Biochemist: Here are the two chains, first the target, a bacterial DUF7448 domain-containing protein, and then a 92-residue minibinder.
Target: MLGVGVMIQSLFGNEETVNAVKSALGKTIETVKLEDNELLFKFTDGTGLKMFDDGQSCCEDRYMRTDDDLSDFEGATLLDFELKDAPTMEDEYGDHEIQFLDVKTSNGVFQMANHNEHNGYYGGFCIVARSF
Starting binder: NGEVSVEEIEALLQKLAAYFDDDPKIQKAFQKYKKAIEDKNASRRELRRAGIELLIKFYERLTKHDEKDEEVIRDIERFQEYMKKFIRQRQQ

The two are predicted to dock like this:
Amino acid sequence: MLGVGVMIQSLFGNEETVNAVKSALGKTIETVKLEDNELLFKFTDGTGLKMFDDGQSCCEDRYMRTDDDLSDFEGATLLDFELKDAPTMEDEYGDHEIQFLDVKTSNGVFQMANHNEHNGYYGGFCIVARSF
Amino acid sequence: NGEVSVEEIEALLQKLAAYFDDDPKIQKAFQKYKKAIEDKNASRRELRRAGIELLIKFYERLTKHDEKDEEVIRDIERFQEYMKKFIRQRQQ
């Protein structure tokens, strides 16, 4: 349902993601970029965080996009993440699902759009985070 | 009924454009969709692609700005229903 958000650190059943996010909050972003459908942070303390959809299967196409200029947020403090759903766009040609990832920083919010195009037998999102 | 005219879609689009008159990304997507529905030769796939692109821009704006105006949300839902009907009306 549109407008209902979930803070990532409140997700149950994904301890690795919750722990990675918690360890990254409060750090200063040195670089942030989108490569190969992964959102990659490098922090000024030398640690990193990557976020991606770990649920890709056959017969669906999962990908991440953004309209924001991520370089505008380099130097900002990472404050929080929130996942927000949009209504499924479904018709006789298939389903197109979107889940937004809002990244809250001291310089404002940037947004990633996670997409899943499928034929109706698959769906959902598995947005995860990993330290590196 | 089960049909929707270009005029009906464009009237709804004008309402939506007024809600988002400060958003150049939405305005660009509006113009693309408007051209697609006005083109009698546009295929169902072309209409679908342009419509989905516009819906994505609406949902990006709504979620990023935490829009809670029920009228805006209802009009976007109506637009989605109108675009689906218009695509079905197109014979190709």
Where do they meet?

Structural biologist: Mostly along the binder's third helix, with help from K25 on helix 2 and Q80 on helix 4. The target offers a strand surface that includes I98, F100, V109, Q111 and H115, flanked by loops carrying M89, Y93 and the acids D67, D68, D91 and E92. Every structure here, and every statement about binding, is a computer prediction, not a measurement.

Biochemist: The first mutant is E60G+Q80R. On helix 3, E60 lies against the target's F100, with its negative charge close to the target's D67. On helix 4, the Q80 side chain hydrogen-bonds to the backbone of the target's T88. Assuming this mutant were built, would it beat the starting binder?

Structural biologist: Most likely, yes; the prediction is better, so both substitutions enter the working design. G60 now offers a backbone hydrogen bond to the target's Q111, and R80 keeps the link to T88. Removing a negative charge near D67 probably helps, though the pair can't be separated.

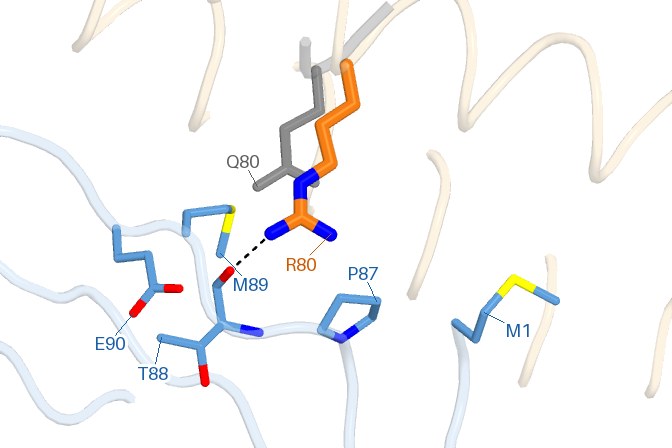
Close-up of Q80R, with the old side chain in gray, the new one in orange and target residues including P87, T88 and M89 in blue. Here and below, any dashes link polar atoms that lie close in one sampled model; the discussion ignores those that don't recur across predictions.

Biochemist: Next, R44K+R45K, neighbors on helix 3. Both arginines lie against the target's Y93, and R44 also forms a salt bridge with its E92. If we introduced the pair, should we expect the binder to improve?

Structural biologist: No, no meaningful change is expected, so the working design stays put. Both lysines still rest on Y93, but the salt bridge to E92 is gone. Long, positively charged side chains seem to be interchangeable here.

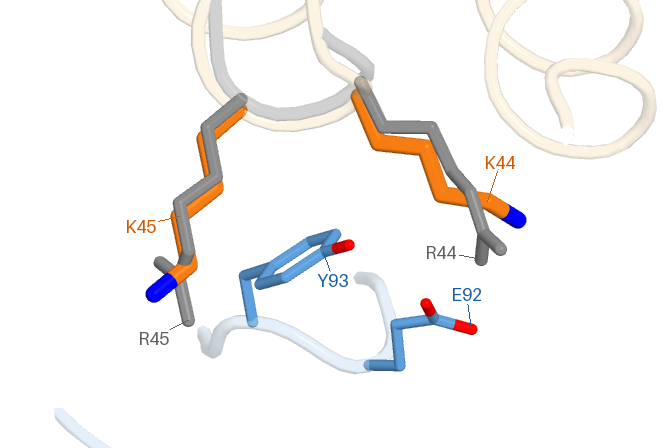
Close-up of R44K and R45K beside the target's E92 and Y93.

Biochemist: Now G60Y+R80I. G60 gives the target's Q111 a backbone hydrogen bond, and R80's side chain reaches the backbone of T88. What does this mutant do to predicted affinity for the target?

Structural biologist: It lowers it, by a large margin, and the working design is kept. Y60 gains plenty: it touches the target's D67, F100 and Q111 and hydrogen-bonds to D68 and the Q111 backbone. But binder K64 loses V109 and Q111, L55 loses M89, and I80 touches nothing steadily. The bulky tyrosine may be displacing its neighbors, while isoleucine can't replace R80's hydrogen bond.

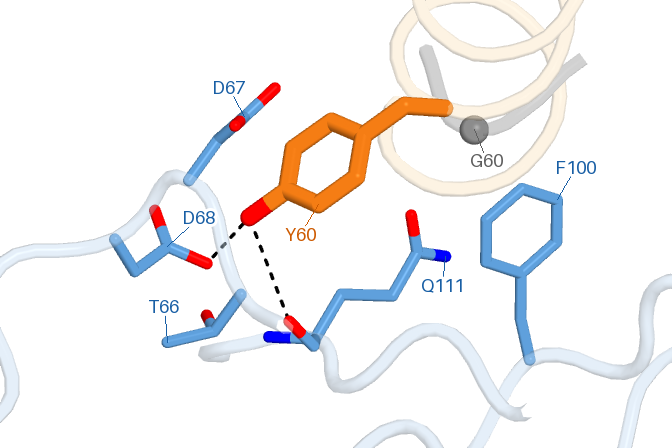
Close-up of G60Y near the target's D67, D68, F100 and Q111.

Biochemist: R45F+K57Y, then. R45 rests on the target's Y93, and K57, further along helix 3, has a salt bridge with D67. Does this mutant disrupt the predicted association?

Structural biologist: Yes, association is expected to weaken, so neither substitution is kept. F45 loses its hold on Y93. Y57 still touches D67 and hydrogen-bonds to it, but a neutral side chain can't supply the salt bridge, which is a likely part of the cost.

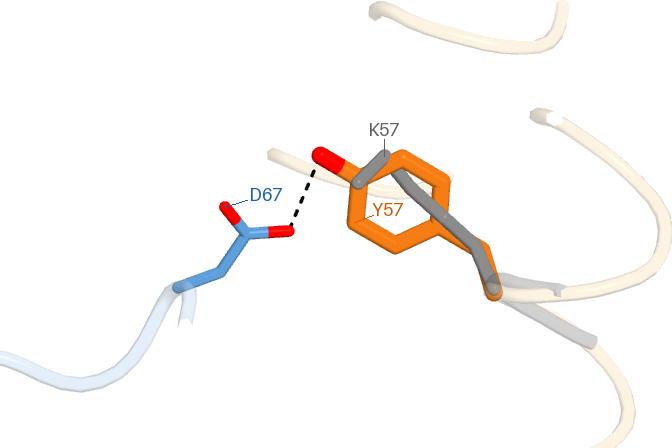
Close-up of K57Y beside the target's D67.

Biochemist: Next comes Y59I+E77F. Y59, on helix 3, sits against the target's A86, P87 and F100; E77, on helix 4, touches its M1. Is the mutant expected to increase affinity?

Structural biologist: No, a decrease is predicted, and the working design is unchanged. I59 keeps F100 and picks up L2 but leaves A86 and P87, while F77 reaches L2 and P87. Binder T63 also loses its packing against the target's K84 and F100. Isoleucine is probably too small to cover what the tyrosine ring covers.

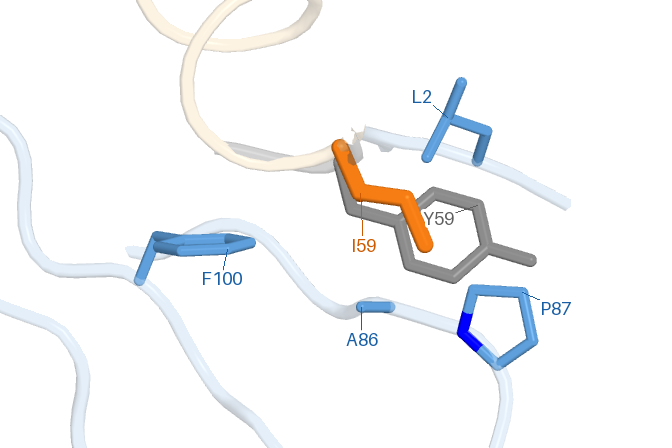
Close-up of Y59I near the target's L2, A86, P87 and F100.

Biochemist: Consider R45M+R48F. R45 contacts the target's Y93. One helical turn on, R48 contacts D91 and Y93, with a salt bridge to D91 and a side-chain hydrogen bond to the backbone of G94. Assuming it were built, would this mutant beat the working design?

Structural biologist: Probably not; it's predicted to fall short and is set aside. M45 stays on Y93, but F48 shifts to the target's M89, E90 and D91. Phenylalanine has no charge to pair with D91, a plausible reason for the loss. Binder T63 also swaps its hydrogen bonds to K84 and Q111 for one to D102.

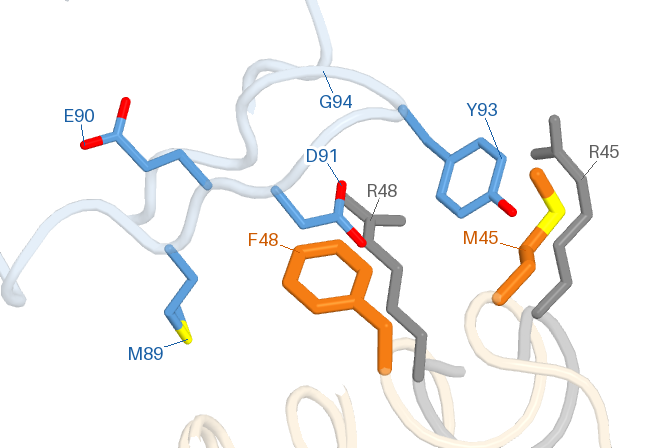
Close-up of R45M and R48F around the target's M89, D91, Y93 and G94.

Biochemist: What about I56F+Y59R? I56, mid-helix 3, is surrounded by the target's M89, I98 and F100; Y59 covers A86, P87 and F100. If we introduced both, should we expect improvement?

Structural biologist: No, expect a decline; the working design stands. F56 touches the target's H96 and I98 but gives up M89 and F100. R59 keeps P87 and F100, adding a hydrogen bond to P87's backbone, but loses A86. One reading is that a larger ring fits less well at 56, though Y59R could be equally to blame.

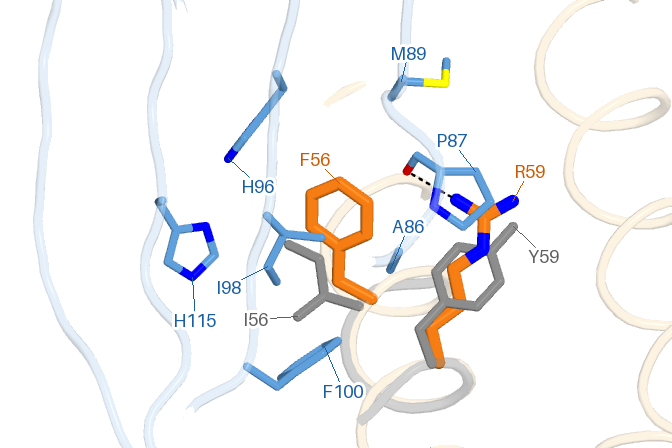
Close-up of I56F and Y59R near the target's A86, P87, H96, I98 and F100.

Biochemist: I56R+T63K keeps us on that helix. I56 has the same three nonpolar neighbors. T63 touches the target's L2, K84 and F100, with a backbone hydrogen bond to K84 and another bond to Q111. What happens to predicted affinity?

Structural biologist: It drops sharply, and nothing is carried forward. R56 finds a salt bridge with the target's D67 and still touches I98 and F100, while K63 loses L2 and the bond to Q111. Placing a charge among nonpolar residues probably costs more than the salt bridge returns, and K63 also brings a positive charge near the target's K84.

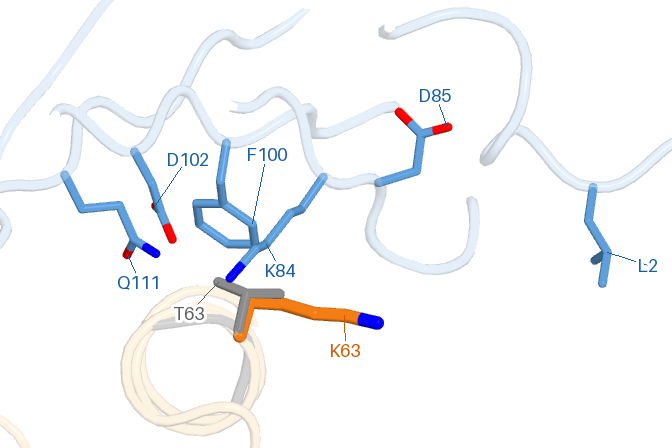
Close-up of T63K near the target's L2, K84, F100 and Q111.

Biochemist: R44M+K57R: R44 pairs with the target's E92 and rests on Y93, and K57 pairs with D67. Does the mutant disrupt the predicted association?

Structural biologist: No, association looks unaffected, so the working design remains. M44 keeps Y93 without the E92 salt bridge, and R57 preserves the one to D67. Binder R45 lets go of Y93, but Q91 takes up contact there. Keeping the positive charge at 57 probably matters more than which residue carries it.

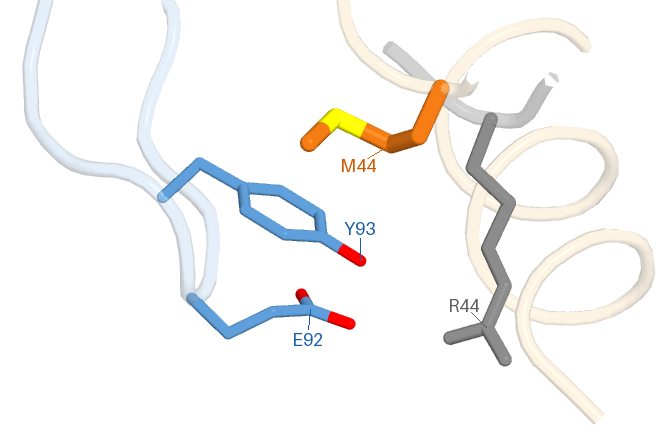
Close-up of R44M beside the target's E92 and Y93.

Biochemist: With R48M+L62T, R48 again starts with its D91 salt bridge, Y93 contact and bond to the G94 backbone. L62, late in helix 3, only grazes the target's L2. Is an increase in affinity expected?

Structural biologist: No; a decrease is predicted, and both substitutions are dropped. M48 touches the target's E90 and D91 but loses Y93 and G94, and T62 reaches nothing steadily. As with F48, the missing charge opposite D91 is a likely contributor.

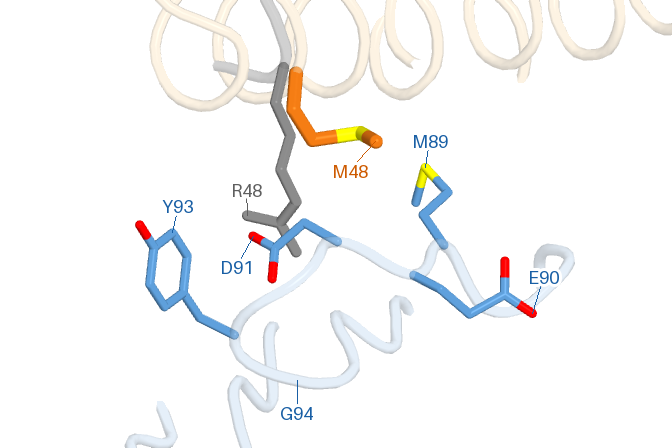
Close-up of R48M around the target's E90, D91, Y93 and G94.

Biochemist: Now P24K+L62V. P24, on helix 2, has no lasting contact with the target, and L62 just grazes L2. Assuming it were built, would this mutant beat the working design?

Structural biologist: Most likely, yes; it's predicted to be better, and both substitutions join the working design. V62 settles more firmly against the target's L2, while K24 still touches nothing. That one modest contact hardly explains the gain, and the two changes aren't separated.

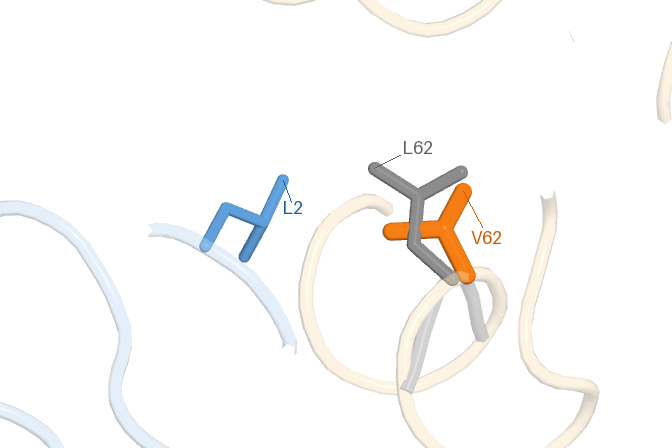
Close-up of L62V beside the target's L2.

Biochemist: Take R45K+I56T. R45 rests on the target's Y93, and I56 now lies against I98 and H115. If we introduced them, should we expect the binder to improve?

Structural biologist: No, no meaningful change is expected, so the working design holds. K45 keeps Y93, and T56 touches I98, F100 and H115. Binder L55 loses M89, but R48 gains a salt bridge with the target's E117. Threonine is small enough to stay among the same neighbors, which may be why it's tolerated.

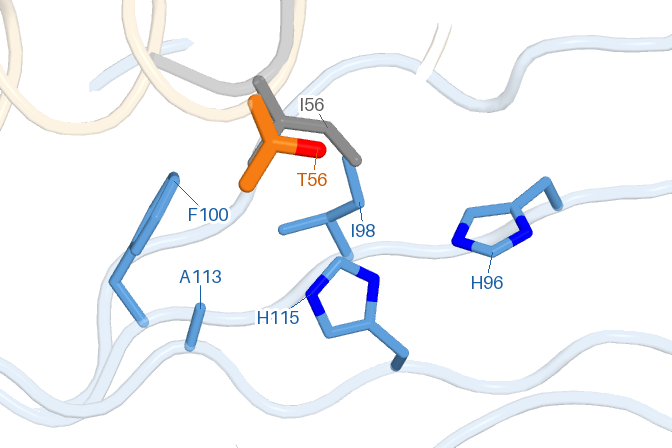
Close-up of I56T near the target's H96, I98, F100 and H115.

Biochemist: Then R45K+E67I. R45 has its usual Y93 contact, while the binder's E67, in the loop after helix 3, has no steady partner. What does this do to predicted affinity?

Structural biologist: It raises it, and both substitutions go into the working design. K45 stays on Y93, and I67 still touches nothing. Elsewhere, binder R61 gains a salt bridge with the target's D67, while binder D66 loses one with K84. Direct contacts at the changed positions don't explain the gain.

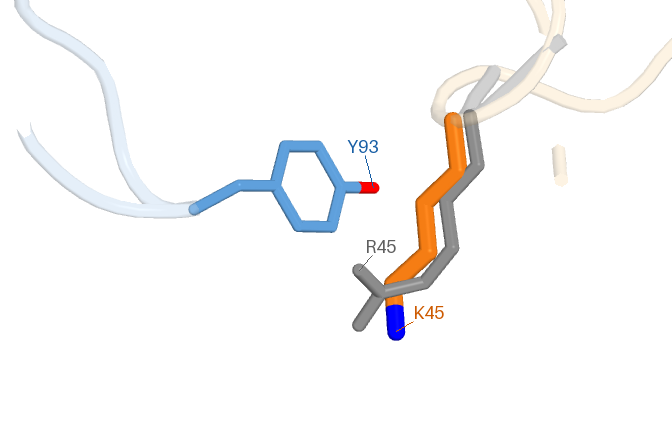
Close-up of R45K beside the target's Y93.

Biochemist: R48Y+Y59V next. R48 holds the target's D91, Y93 and G94 backbone; Y59 covers A86, P87 and F100. Does the mutant disrupt the predicted association?

Structural biologist: Yes, severely, so the working design is retained. Y48 still touches D91 and Y93, but without the salt bridge or the G94 bond. V59 keeps F100 and finds L2, losing A86 and P87. Lost charge at 48 and lost size at 59 could both contribute.

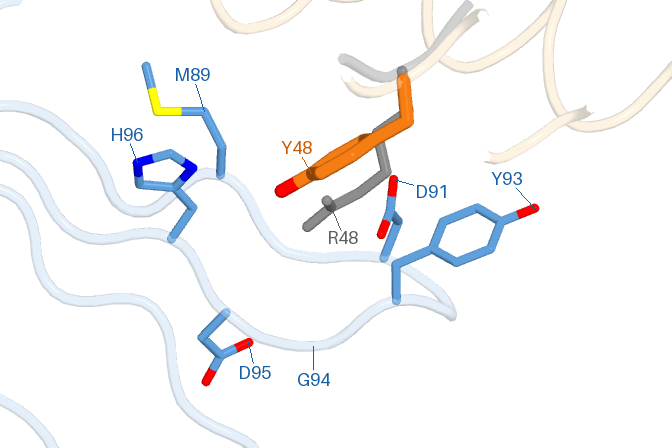
Close-up of R48Y around the target's D91, Y93, G94 and H96.

Biochemist: R61E+D66S: binder R61 now pairs with the target's D67, and D66 has no steady contact. Is this mutant expected to increase affinity?

Structural biologist: No, a decrease is expected, and neither substitution is adopted. E61 makes no steady contact, and S66 only brushes the target's K84. Swapping positive for negative near D67 is the likely problem.

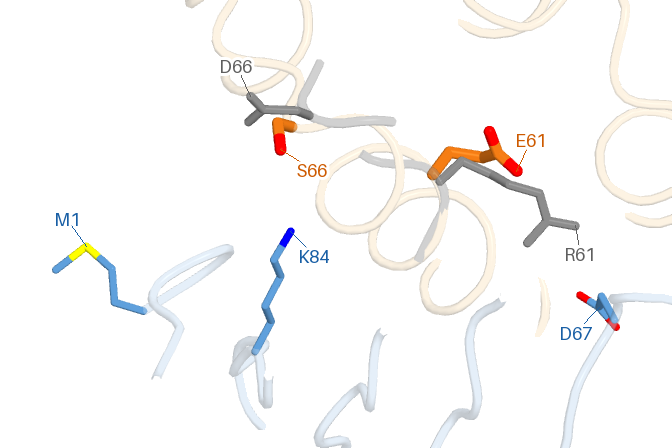
Close-up of R61E and D66S near the target's D67 and K84.

Biochemist: And I52Q+R61A? I52 sits against the target's M89 and H96, and R61 pairs with D67. Assuming it were built, would it beat the working design?

Structural biologist: Probably not; it's predicted to be weaker, so the working design stays. Q52 keeps M89 but not H96, and A61 reaches nothing. Binder R44 and K45 also lose Y93. Alanine can't form R61's salt bridge, and a polar glutamine may suit M89 less well.

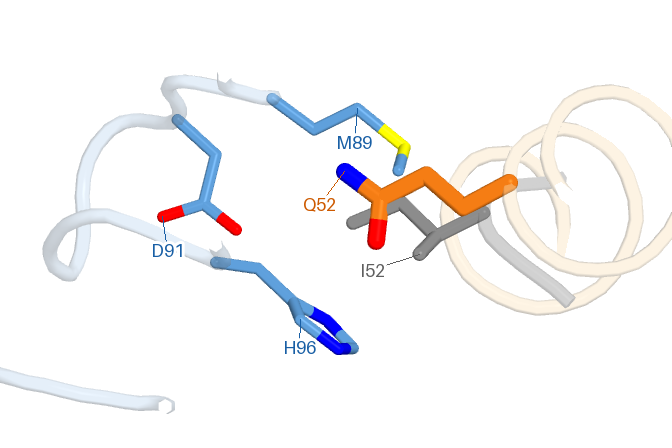
Close-up of I52Q near the target's M89, D91 and H96.

Biochemist: K57R+V72L: K57 pairs with the target's D67, and V72, on helix 4, touches nothing on the target. If we introduced them, should we expect improvement?

Structural biologist: No, they're predicted to be even, so the working design is unchanged. R57 keeps the salt bridge, and L72 remains without a contact. Like charge replacing like charge fits that result.

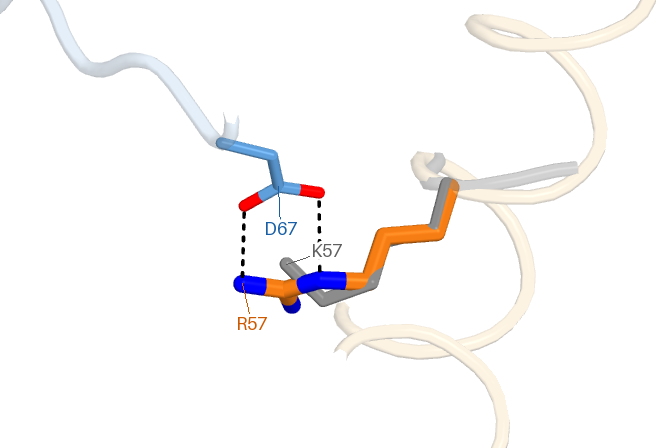
Close-up of K57R beside the target's D67.

Biochemist: So which design comes out on top?

Structural biologist: The working design with E60G, Q80R, P24K, L62V, R45K and E67I, predicted to bind far better than the starting binder.
Final binder: NGEVSVEEIEALLQKLAAYFDDDKKIQKAFQKYKKAIEDKNASRKELRRAGIELLIKFYGRVTKHDIKDEEVIRDIERFREYMKKFIRQRQQ

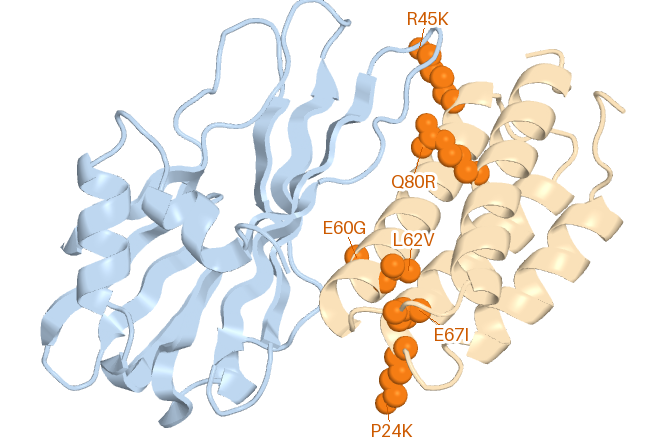
The whole final complex, with the target in pale blue, the binder in pale orange and the side chains that differ from the start as orange spheres.

Biochemist: What does this target want from a binder?

Structural biologist: The predictions favor a helix with a nonpolar center and positive charges facing the target's acids. Because substitutions came in pairs, most of these lessons are provisional.

Keep arginine at 48, opposite D91: phenylalanine, methionine and tyrosine all appear in weaker mutants. Keep a positive charge at 57 for D67; lysine and arginine look equivalent. Arginine at 61 also serves D67, and mutants with glutamate or alanine there decline. At 44 and 45, lysine keeps contact with Y93 and is tolerated; the salt bridge from 44 to E92 seems dispensable.

In the center, tyrosine at 59 covers A86, P87 and F100, and every replacement tried came with a loss. At 56, isoleucine works and threonine appears tolerable, but avoid arginine and be wary of phenylalanine. Isoleucine at 52 and leucine at 55 meet M89, though 55 was never varied. Threonine at 63 is worth keeping for K84, F100 and Q111.

Keep 60 small and uncharged, and give 80 a side chain that can hydrogen-bond to T88's backbone. Valine at 62 suits L2. The gains that arrived with K24 and I67 remain unexplained by contacts, so don't build a rule on them.